The target is a bacterial (2Fe-2S) ferredoxin domain-containing protein.

Target sequence: MTPKKLQITLCNTCVRDNYGEGIFATTDSVERAYRERLQGLGADLMPVFQRQNCFNLCENYHCVQVDDRETGVLLKKISDPDKIRSVCEWVKTCAQSGKFEIADSLKSHLAETVKVTA

Starting minibinder sequence: PEFPLPELGKPVYVVDDEGRRYRIEAQLRESDGEEYIVYVVMVFEGNRVVRREYYRRAEDILQ

Co-folded model of the target and the binder:
């Protein structure tokens, strides 16, 4: 199994249309919260962060996509710091092991599977 | 496949020869301060989206 650099895609509309405080005040503050919780990975495994305007999951904010450049998942209702931590711990495991399997604790947050085509 | 290309905010709905339904959107993404368009194909089973496929080029959609 080869460690791999994952991609994390954040939703601008989730932040824009659903006001919040602290971590969820801006897309920048959400990204910072993820990066802080991923610091143990090192630069070669830190995920690539992307932002997408909208995922069309209005009632399920805050959405986040995690993929390995071939397959991935779209997660829903990642709306508090404990859930961000759960996602980050899972991402660390996937990046370090090279195995992309959703953790049991996150299965209730799975909205859709994702295919990424080059 | 012959279908109109989606524009930002203007999705296209497609039904293939097997009756499978798709919603195709152009979405804006940003990485490292640069914006670009991705094409998102939402695959339906019944009334529920079950999978999303991402394409960087329109000519690759559903190929």
């Amino acid at each position: 199994m080869t460690p791999k650099k994952l991609q994390i895609t954040l939703c601008n509309t989730c932040v824009r249309d659903n006001y919040g405080e602290g971590i969820f005040a801006t897309t920048d503050s959400v990204e910072r919260a993820y990066r802080e919780r991923l610091q143990g990975l090192g630069a070669d495994l830190m995920p690539v962060f992307q932002r997408q305007n909208c995922f069309n999951l209005c009632e399920n904010y805050h959405c986040v996509q995690v993929d390995d450049r071939e397959t991935g998942v779209l997660l829903k209702k990642i709306s508090d710091p404990d859930k961000i931590r759960s996602v980050c711990e899972w991402v660390k495991t996937c990046a370090q092991s090279g195995k992309f399997e959703i953790a049991d604790s996150l299965k209730s947050h799975l909205a859709e599977t994702v295919k990424v085509t080059a | 496949p012959e279908f109109p290309l989606p524009e930002l905010g203007k999705p296209v709905y497609v039904v293939d020869d097997e009756g499978r339904r798709y919603r195709i959107e152009a979405q804006l993404r940003e990485s490292d301060g640069e914006e670009y368009i991705v094409y998102v194909v939402m695959v339906f089973e019944g009334n529920r989206v079950v999978r999303r496929e991402y394409y960087r080029r329109a000519e690759d959609i559903l190929q």

All structures and outcomes below are computed predictions, not measurements, and real binding may differ.

The first step changes binder Gln27 to Tyr, Glu30 to Arg and Asp60 to Asn. In the binder's second strand, Gln27 rests on target Gln52 and Cys54 and hydrogen-bonds to the Cys54 backbone, while Glu30 pairs its backbone with target Arg51. Asp60, in a loop, has no lasting contact. If these substitutions are made, the binder is predicted to bind far worse. No reliable bound structure emerges, so no single substitution can be blamed. The starting design remains the incumbent, the best so far.

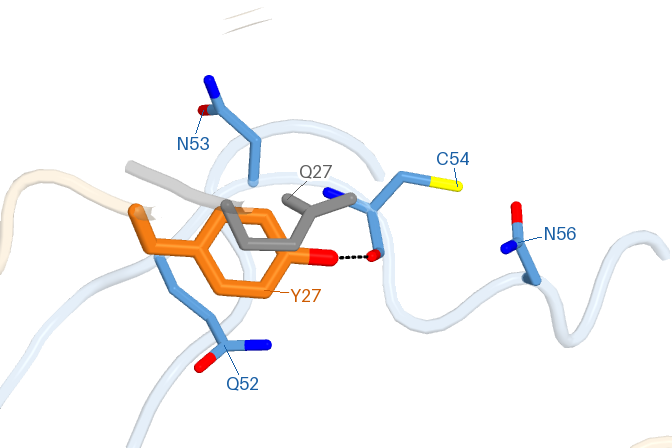
Gln27 to Tyr, with the old side chain gray, the new one orange, and target Gln52, Asn53, Cys54 and Asn56 blue. Each close-up shows one of several predicted models, with close polar atoms joined by dashes; the text follows the consensus of the predictions, so the two can differ.

Step two changes only binder Glu30, the backbone partner of target Arg51, to Gln. When introduced, this substitution improves predicted binding, and it is carried forward. Gln30 keeps the backbone hydrogen bond and now also lies against Arg51, an added contact that may account for the gain.

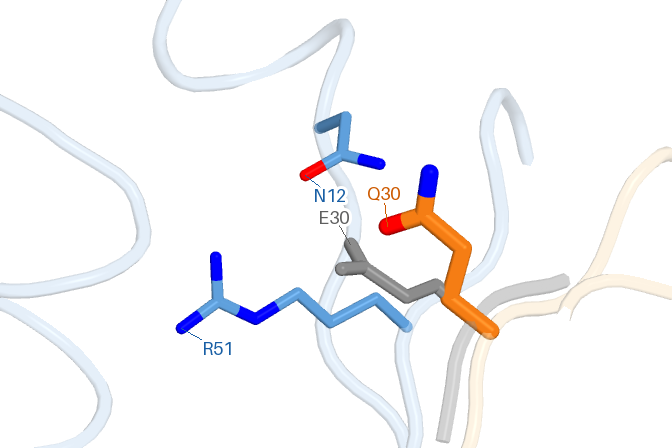
Glu30 to Gln beside target Asn12 and Arg51.

Step three changes Arg52 to Thr in the binder's fourth strand. The arginine forms a salt bridge with target Glu112, lies against Phe55 and Leu74, and hydrogen-bonds to the Phe55 backbone, while its own backbone pairs with target Thr113 and Lys115. With Thr, the binder is expected to grip the target far worse. It can no longer be placed with confidence, plausibly because a short, neutral side chain supplies neither the reach nor the charge of arginine.

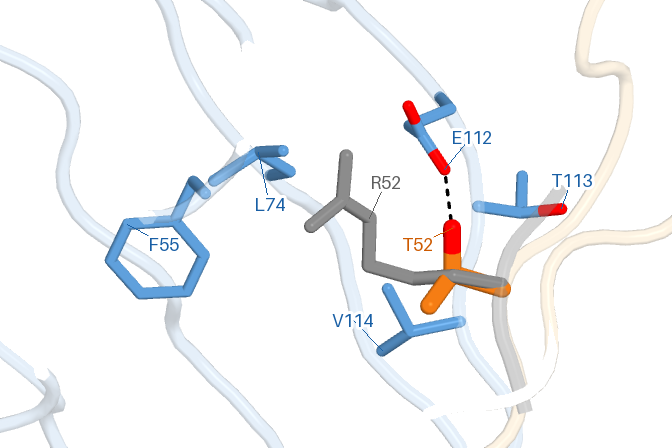
Arg52 to Thr near target Phe55, Leu74 and Glu112.

Step four changes binder Tyr54 to His in the same strand. The tyrosine hydrogen-bonds to target Gln52 and Gln65, rests on Gln65 and Val114, and pairs its backbone with Lys115 and Thr117. Swapped into the incumbent, His impairs modelled binding. The backbone pairing and Val114 contact survive, but both glutamine interactions disappear, and among other shifts binder Arg52 stops packing against target Phe55. The smaller ring probably cannot reach the amides that the tyrosine hydroxyl engages.

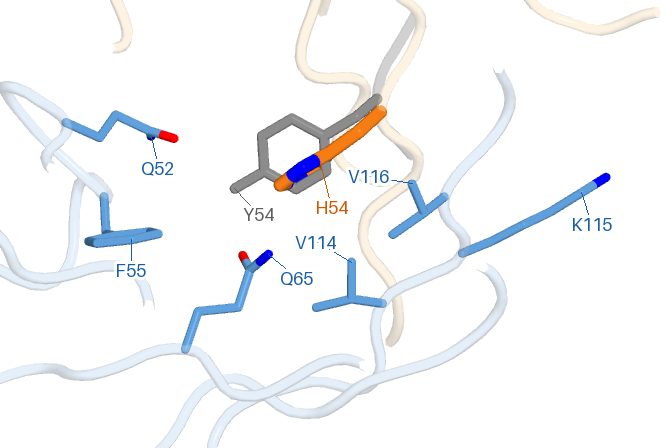
Tyr54 to His near target Gln52, Gln65 and Val114.

Step five changes the neighbouring binder Tyr55, which leans on target Thr117, to His. This substitution likely disfavors complex formation, according to the prediction. His55 still touches Thr117 and even adds a hydrogen bond to it, so the contacts do not explain the loss.

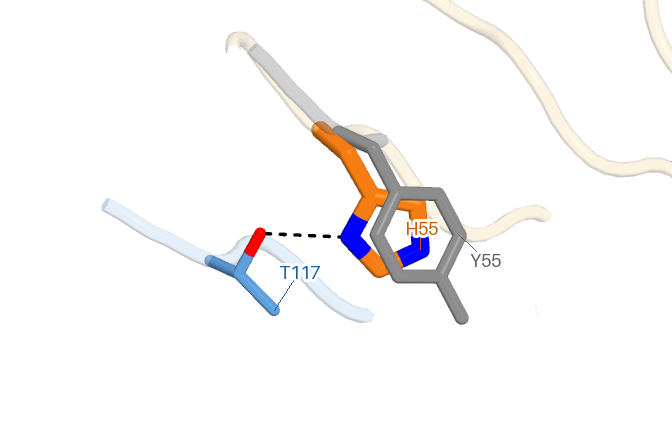
Tyr55 to His beside target Thr117.

Step six changes Arg29 to Ile in the binder's second strand, where the arginine hydrogen-bonds to target Gln52. If this substitution is made, the binder is expected to bind better, and the variant becomes the incumbent. Ile29 sits against target Gln50 and Gln52. Binder Gln27 trades its packing against target Cys54 for a hydrogen bond to Gln52, binder Arg52 gains contact with target Val114, and binder Leu28 loses its backbone bond to target Asn53. A β-branched residue suits a strand and may cover the two glutamines more snugly than flexible arginine.

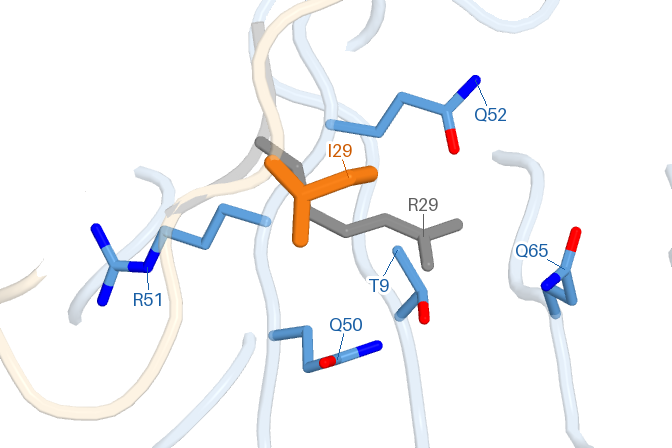
Arg29 to Ile near target Gln50, Arg51 and Gln52.

Step seven changes the new Ile29, seated on target Gln50 and Gln52, to Glu. When introduced, Glu severely impairs predicted binding. No dependable complex is obtained. Possibly this site favors nonpolar packing, and shielding a carboxylate from water here is too costly.

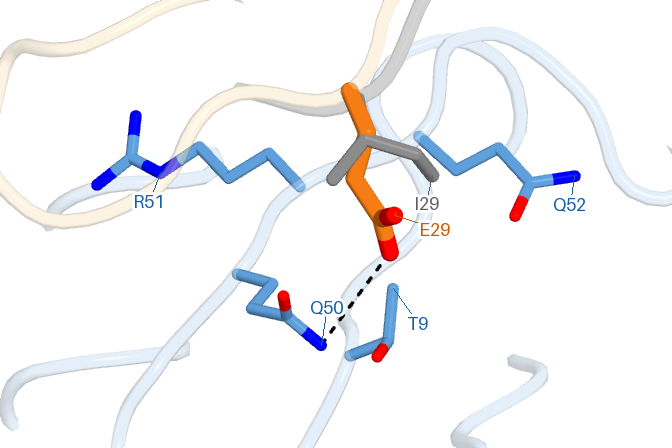
Ile29 to Glu near target Thr9, Gln50, Arg51 and Gln52.

Step eight changes binder Leu5 to Glu in a loop, and Ala26 to Leu and Leu28 to Tyr in the second strand. Leu28 only grazes target Arg51, Gln52 and Asn53, and the others make no persistent contact. With these substitutions, the binder is predicted to grip the target better, and all three are kept. Their contacts are unchanged, and binder Gln27 loses its hydrogen bond to target Gln52. The interface thus offers no explanation, and the gain belongs to the set as a whole.

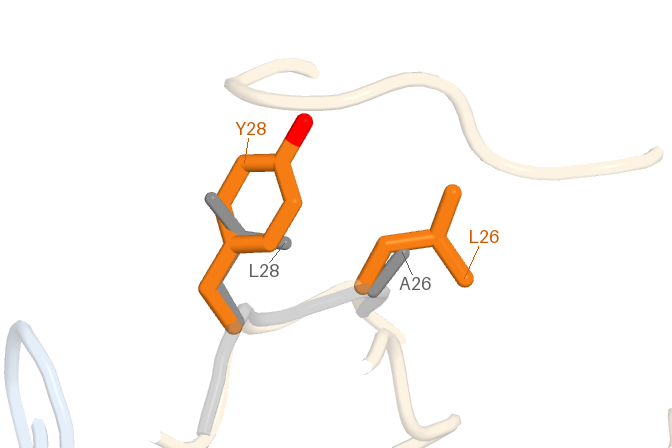
Leu28 to Tyr and Ala26 to Leu, with no target residue close enough to draw.

Step nine repeats binder Tyr55 to His in this new background, where the tyrosine still rests on target Thr117. Swapped into the incumbent, His again impairs predicted binding. It adds a hydrogen bond to Thr117, and binder Gln27 regains its bond to target Gln52. Extra hydrogen bonds evidently do not guarantee improvement, and the larger ring may contribute something that these contacts miss.

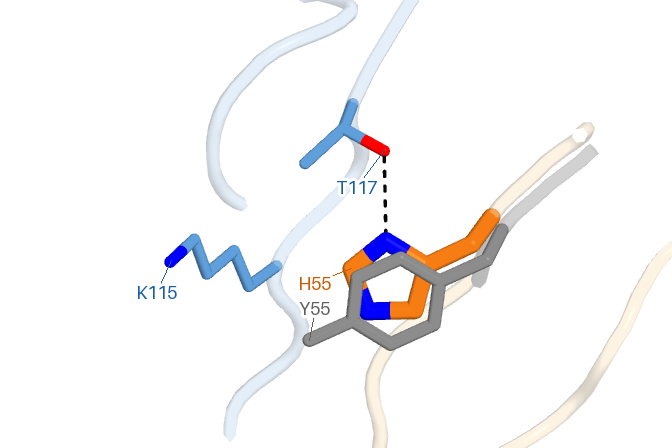
Tyr55 to His beside target Lys115 and Thr117.

Step ten changes binder Leu62, a loop residue with no stable target contact, to Phe. The substitution is computed to favor complex formation and is carried forward. Phe62 makes no stable contact either, so any benefit is presumably indirect, perhaps acting through the binder's own fold.

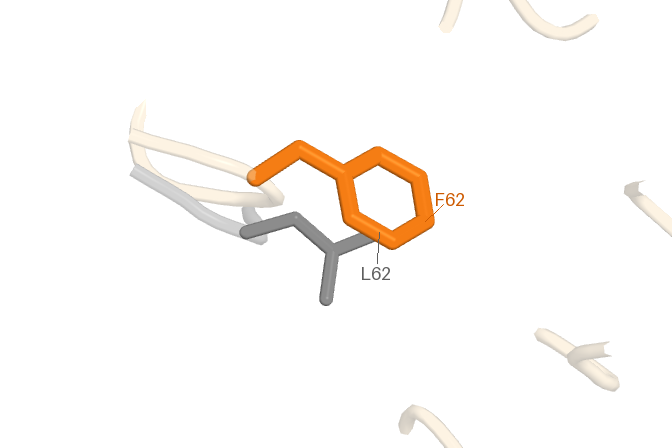
Leu62 to Phe, with no target residue near enough to show.

Step eleven changes binder Tyr28 to Arg, Glu53 to Pro and Arg56 to Ile. Tyr28 skims target Arg51 through Asn53, fourth-strand Glu53 lies against target Lys115, and loop residue Arg56 brushes target Thr117 and Ala118. If these substitutions are made, the binder is expected to bind far worse. Its placement becomes uncertain. Proline is a plausible culprit, since it lacks a backbone NH and would distort the strand between binder Arg52 and Tyr54, but it is not tested alone.

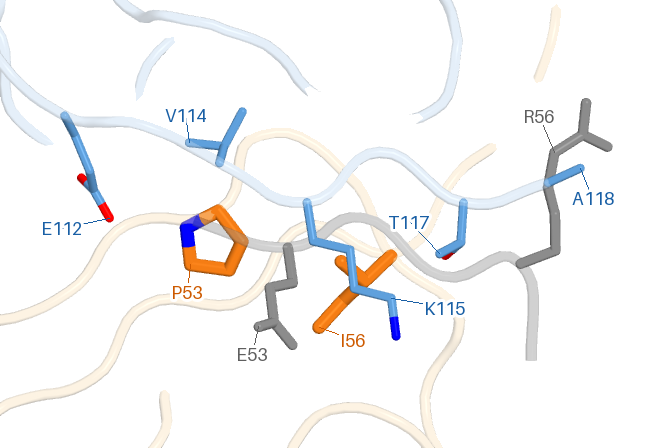
Glu53 to Pro and Arg56 to Ile near target Lys115, Thr117 and Ala118.

Step twelve changes binder Arg52 to Ile, removing a side chain that touches target Phe55, Leu74 and Val114 and pairs with Glu112. When introduced, Ile greatly impairs modelled binding. It retains the backbone pairing and touches Glu112, but the salt bridge and the other side-chain contacts vanish, as does the backbone bond between binder Val50 and target Thr113. Nonpolar bulk apparently cannot replace arginine's length and charge, even with new contacts elsewhere.

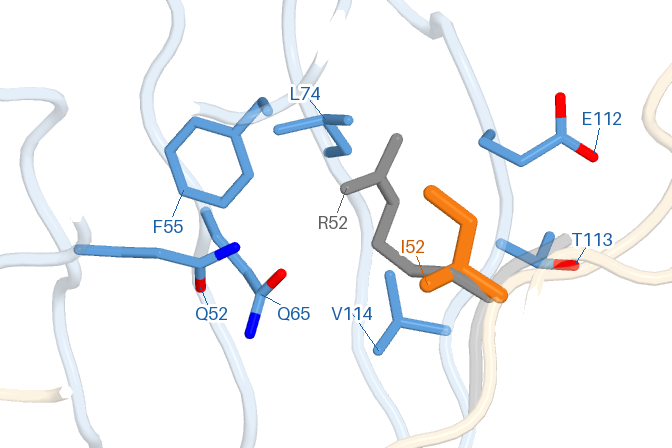
Arg52 to Ile among target Phe55, Leu74, Glu112 and Val114.

Step thirteen changes binder Leu8 to Pro, Gln27 to Tyr and Gln30 to Glu. Loop residue Leu8 has no lasting contact, Gln27 engages target Gln52 and the Cys54 backbone, and Gln30 contacts target Arg51 and by now hydrogen-bonds to Asn12. With these substitutions, the binder is predicted to grip the target worse. Tyr27 gains contact with target Asn53 and a hydrogen bond to Asn56, but binder Glu25 loses its own bond to Asn56, and Glu30 lacks the Asn12 bond. The result fits the earlier preference for Gln30, although the three effects cannot be separated.

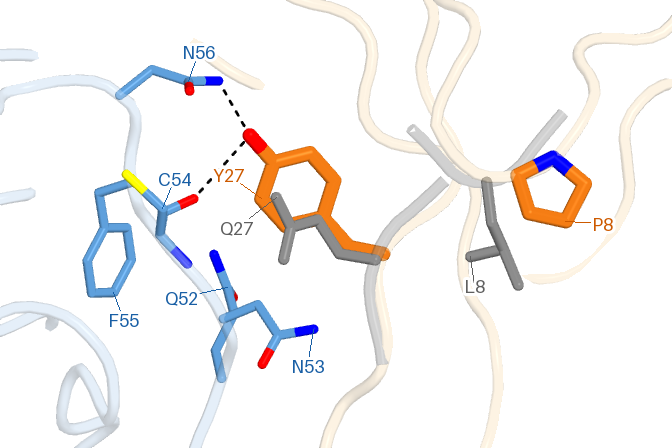
Gln27 to Tyr and Leu8 to Pro, shown with target Gln52 through Asn56.

Step fourteen changes binder Gln27, which rests on target Gln52 and bonds to the Cys54 backbone, to Val. Swapped into the incumbent, Val does not appreciably alter predicted binding and is not kept. It preserves the Gln52 contact but not the hydrogen bond, while binder Arg51 gains a bond to target Thr113 and binder Tyr54 stops packing against target Gln52. The Cys54 bond seems dispensable, or its loss is offset.

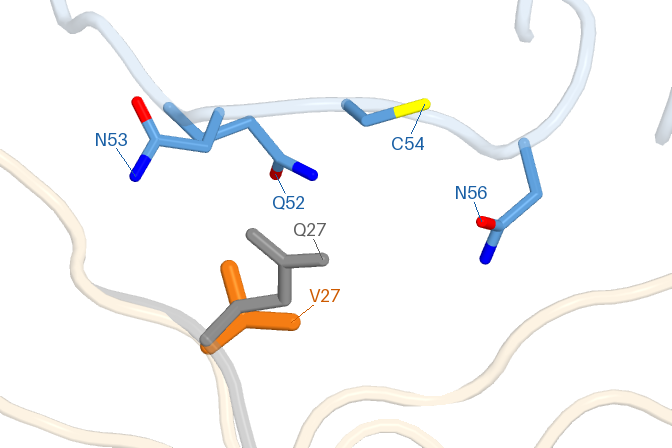
Gln27 to Val near target Gln52, Asn53, Cys54 and Asn56.

Step fifteen changes binder Arg52, the salt-bridge partner of target Glu112 and neighbour of Phe55, Leu74 and Val114, to Gln. This substitution is predicted to strongly disfavor complex formation. The glutamine hydrogen-bonds to both Glu112 and the Phe55 backbone, yet loses the salt bridge and the hydrophobic packing, and binder Gln30, Val50 and Tyr54 also lose contacts. Taken with Thr and Ile, this suggests that hydrogen bonding is insufficient and that the site needs a long, positively charged side chain.

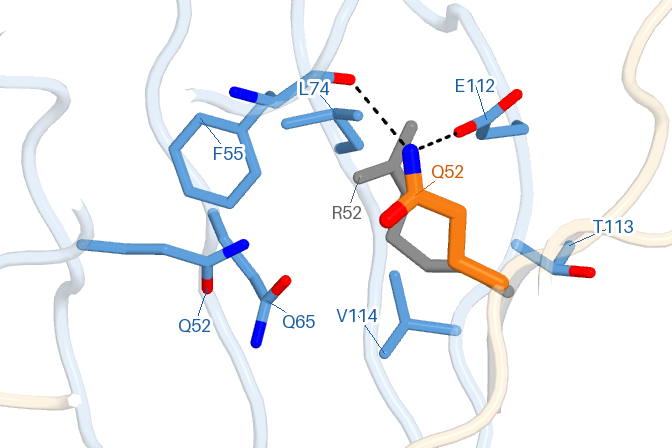
Arg52 to Gln among target Phe55, Leu74, Glu112 and Val114.

Step sixteen changes binder Glu53, which lies along target Lys115, to Tyr. If this substitution is made, the binder is expected to bind worse. Tyr53 still touches Lys115, but binder Arg52 loses contact with target Leu74. Glutamate may offer a useful charge attraction to the lysine, although no salt bridge is modelled.

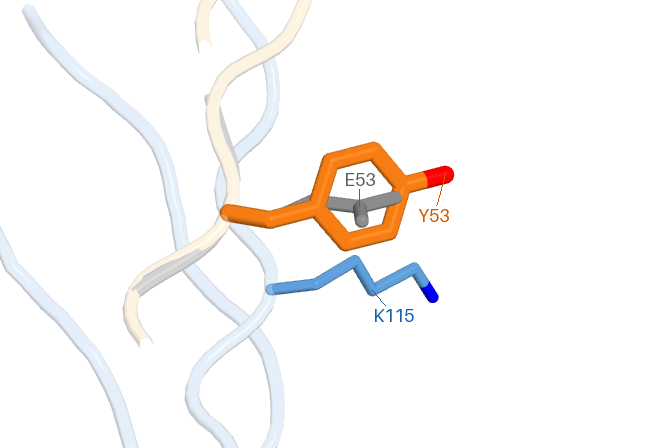
Glu53 to Tyr beside target Lys115.

Step seventeen changes Arg51 to Thr in the binder's fourth strand, where the arginine makes only glancing contact with target Glu112, Thr113 and Lys115. When introduced, Thr has essentially no effect on predicted binding, and the incumbent stands. Thr51 hydrogen-bonds to Thr113, but this position appears too peripheral for that to matter.

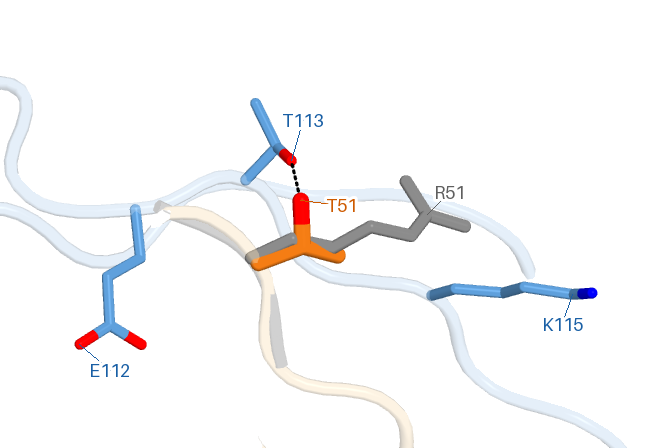
Arg51 to Thr near target Glu112, Thr113 and Lys115.

Step eighteen changes binder Tyr28 to Arg, Arg51 to Ala and Arg56 to Glu. The old residues touch the target only lightly, around Asn53, Thr113 and Thr117 respectively. With these substitutions, the binder is predicted to grip the target about as well as before, and none is kept. Arg28 and Ala51 remain marginal, and Glu56 has no persistent contact. These positions seem tolerant, which supports, without proving, the suspicion of proline in step eleven.

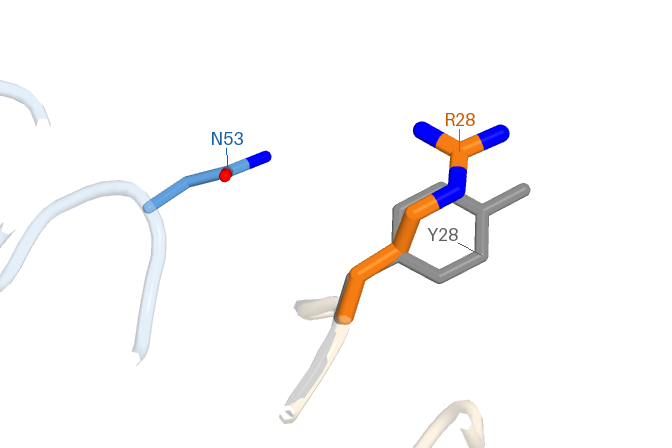
Tyr28 to Arg near target Asn53.

The best design overall is the incumbent from step ten, which is predicted to bind far better than the start, with a confidently modelled interface. It carries Leu5 to Glu, Ala26 to Leu, Leu28 to Tyr, Arg29 to Ile, Glu30 to Gln and Leu62 to Phe.

Final sequence: PEFPEPELGKPVYVVDDEGRRYRIELQYIQSDGEEYIVYVVMVFEGNRVVRREYYRRAEDIFQ

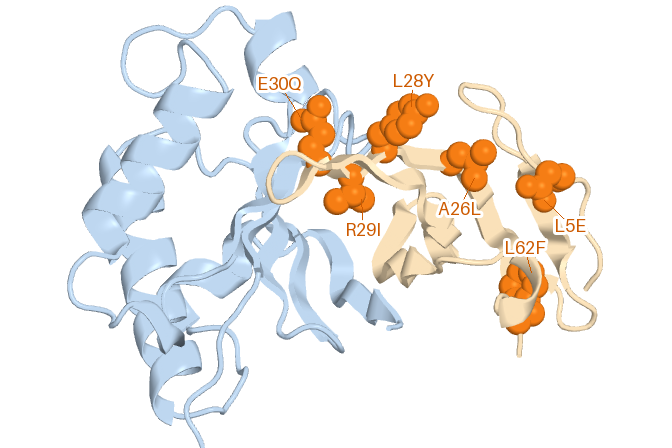
The whole final complex, with the target pale blue, the binder pale orange and the side chains that differ from the start as orange spheres.

The predictions favor a binder whose fourth strand pairs, through the backbones of Val50, Arg52 and Tyr54, with target Thr113, Lys115 and Thr117. Binder position 52 calls for arginine, which bridges to target Glu112 while lying against Phe55, Leu74 and Val114. Position 54 prefers a tyrosine that reaches target Gln52 and Gln65, flanked by Glu53 against target Lys115 and Tyr55 against target Thr117. On the binder's second strand, nonpolar, branched Ile29 is favored over target Gln50 and Gln52, and neutral Gln30 beside target Arg51 and Asn12. Binder position 27 accepts Val, and positions 28, 51 and 56 appear permissive. The predictions discourage replacing Arg52, shrinking Tyr54 or Tyr55 to His, placing Glu at 29 or 30 or Tyr at 53, and probably putting proline in the pairing strand.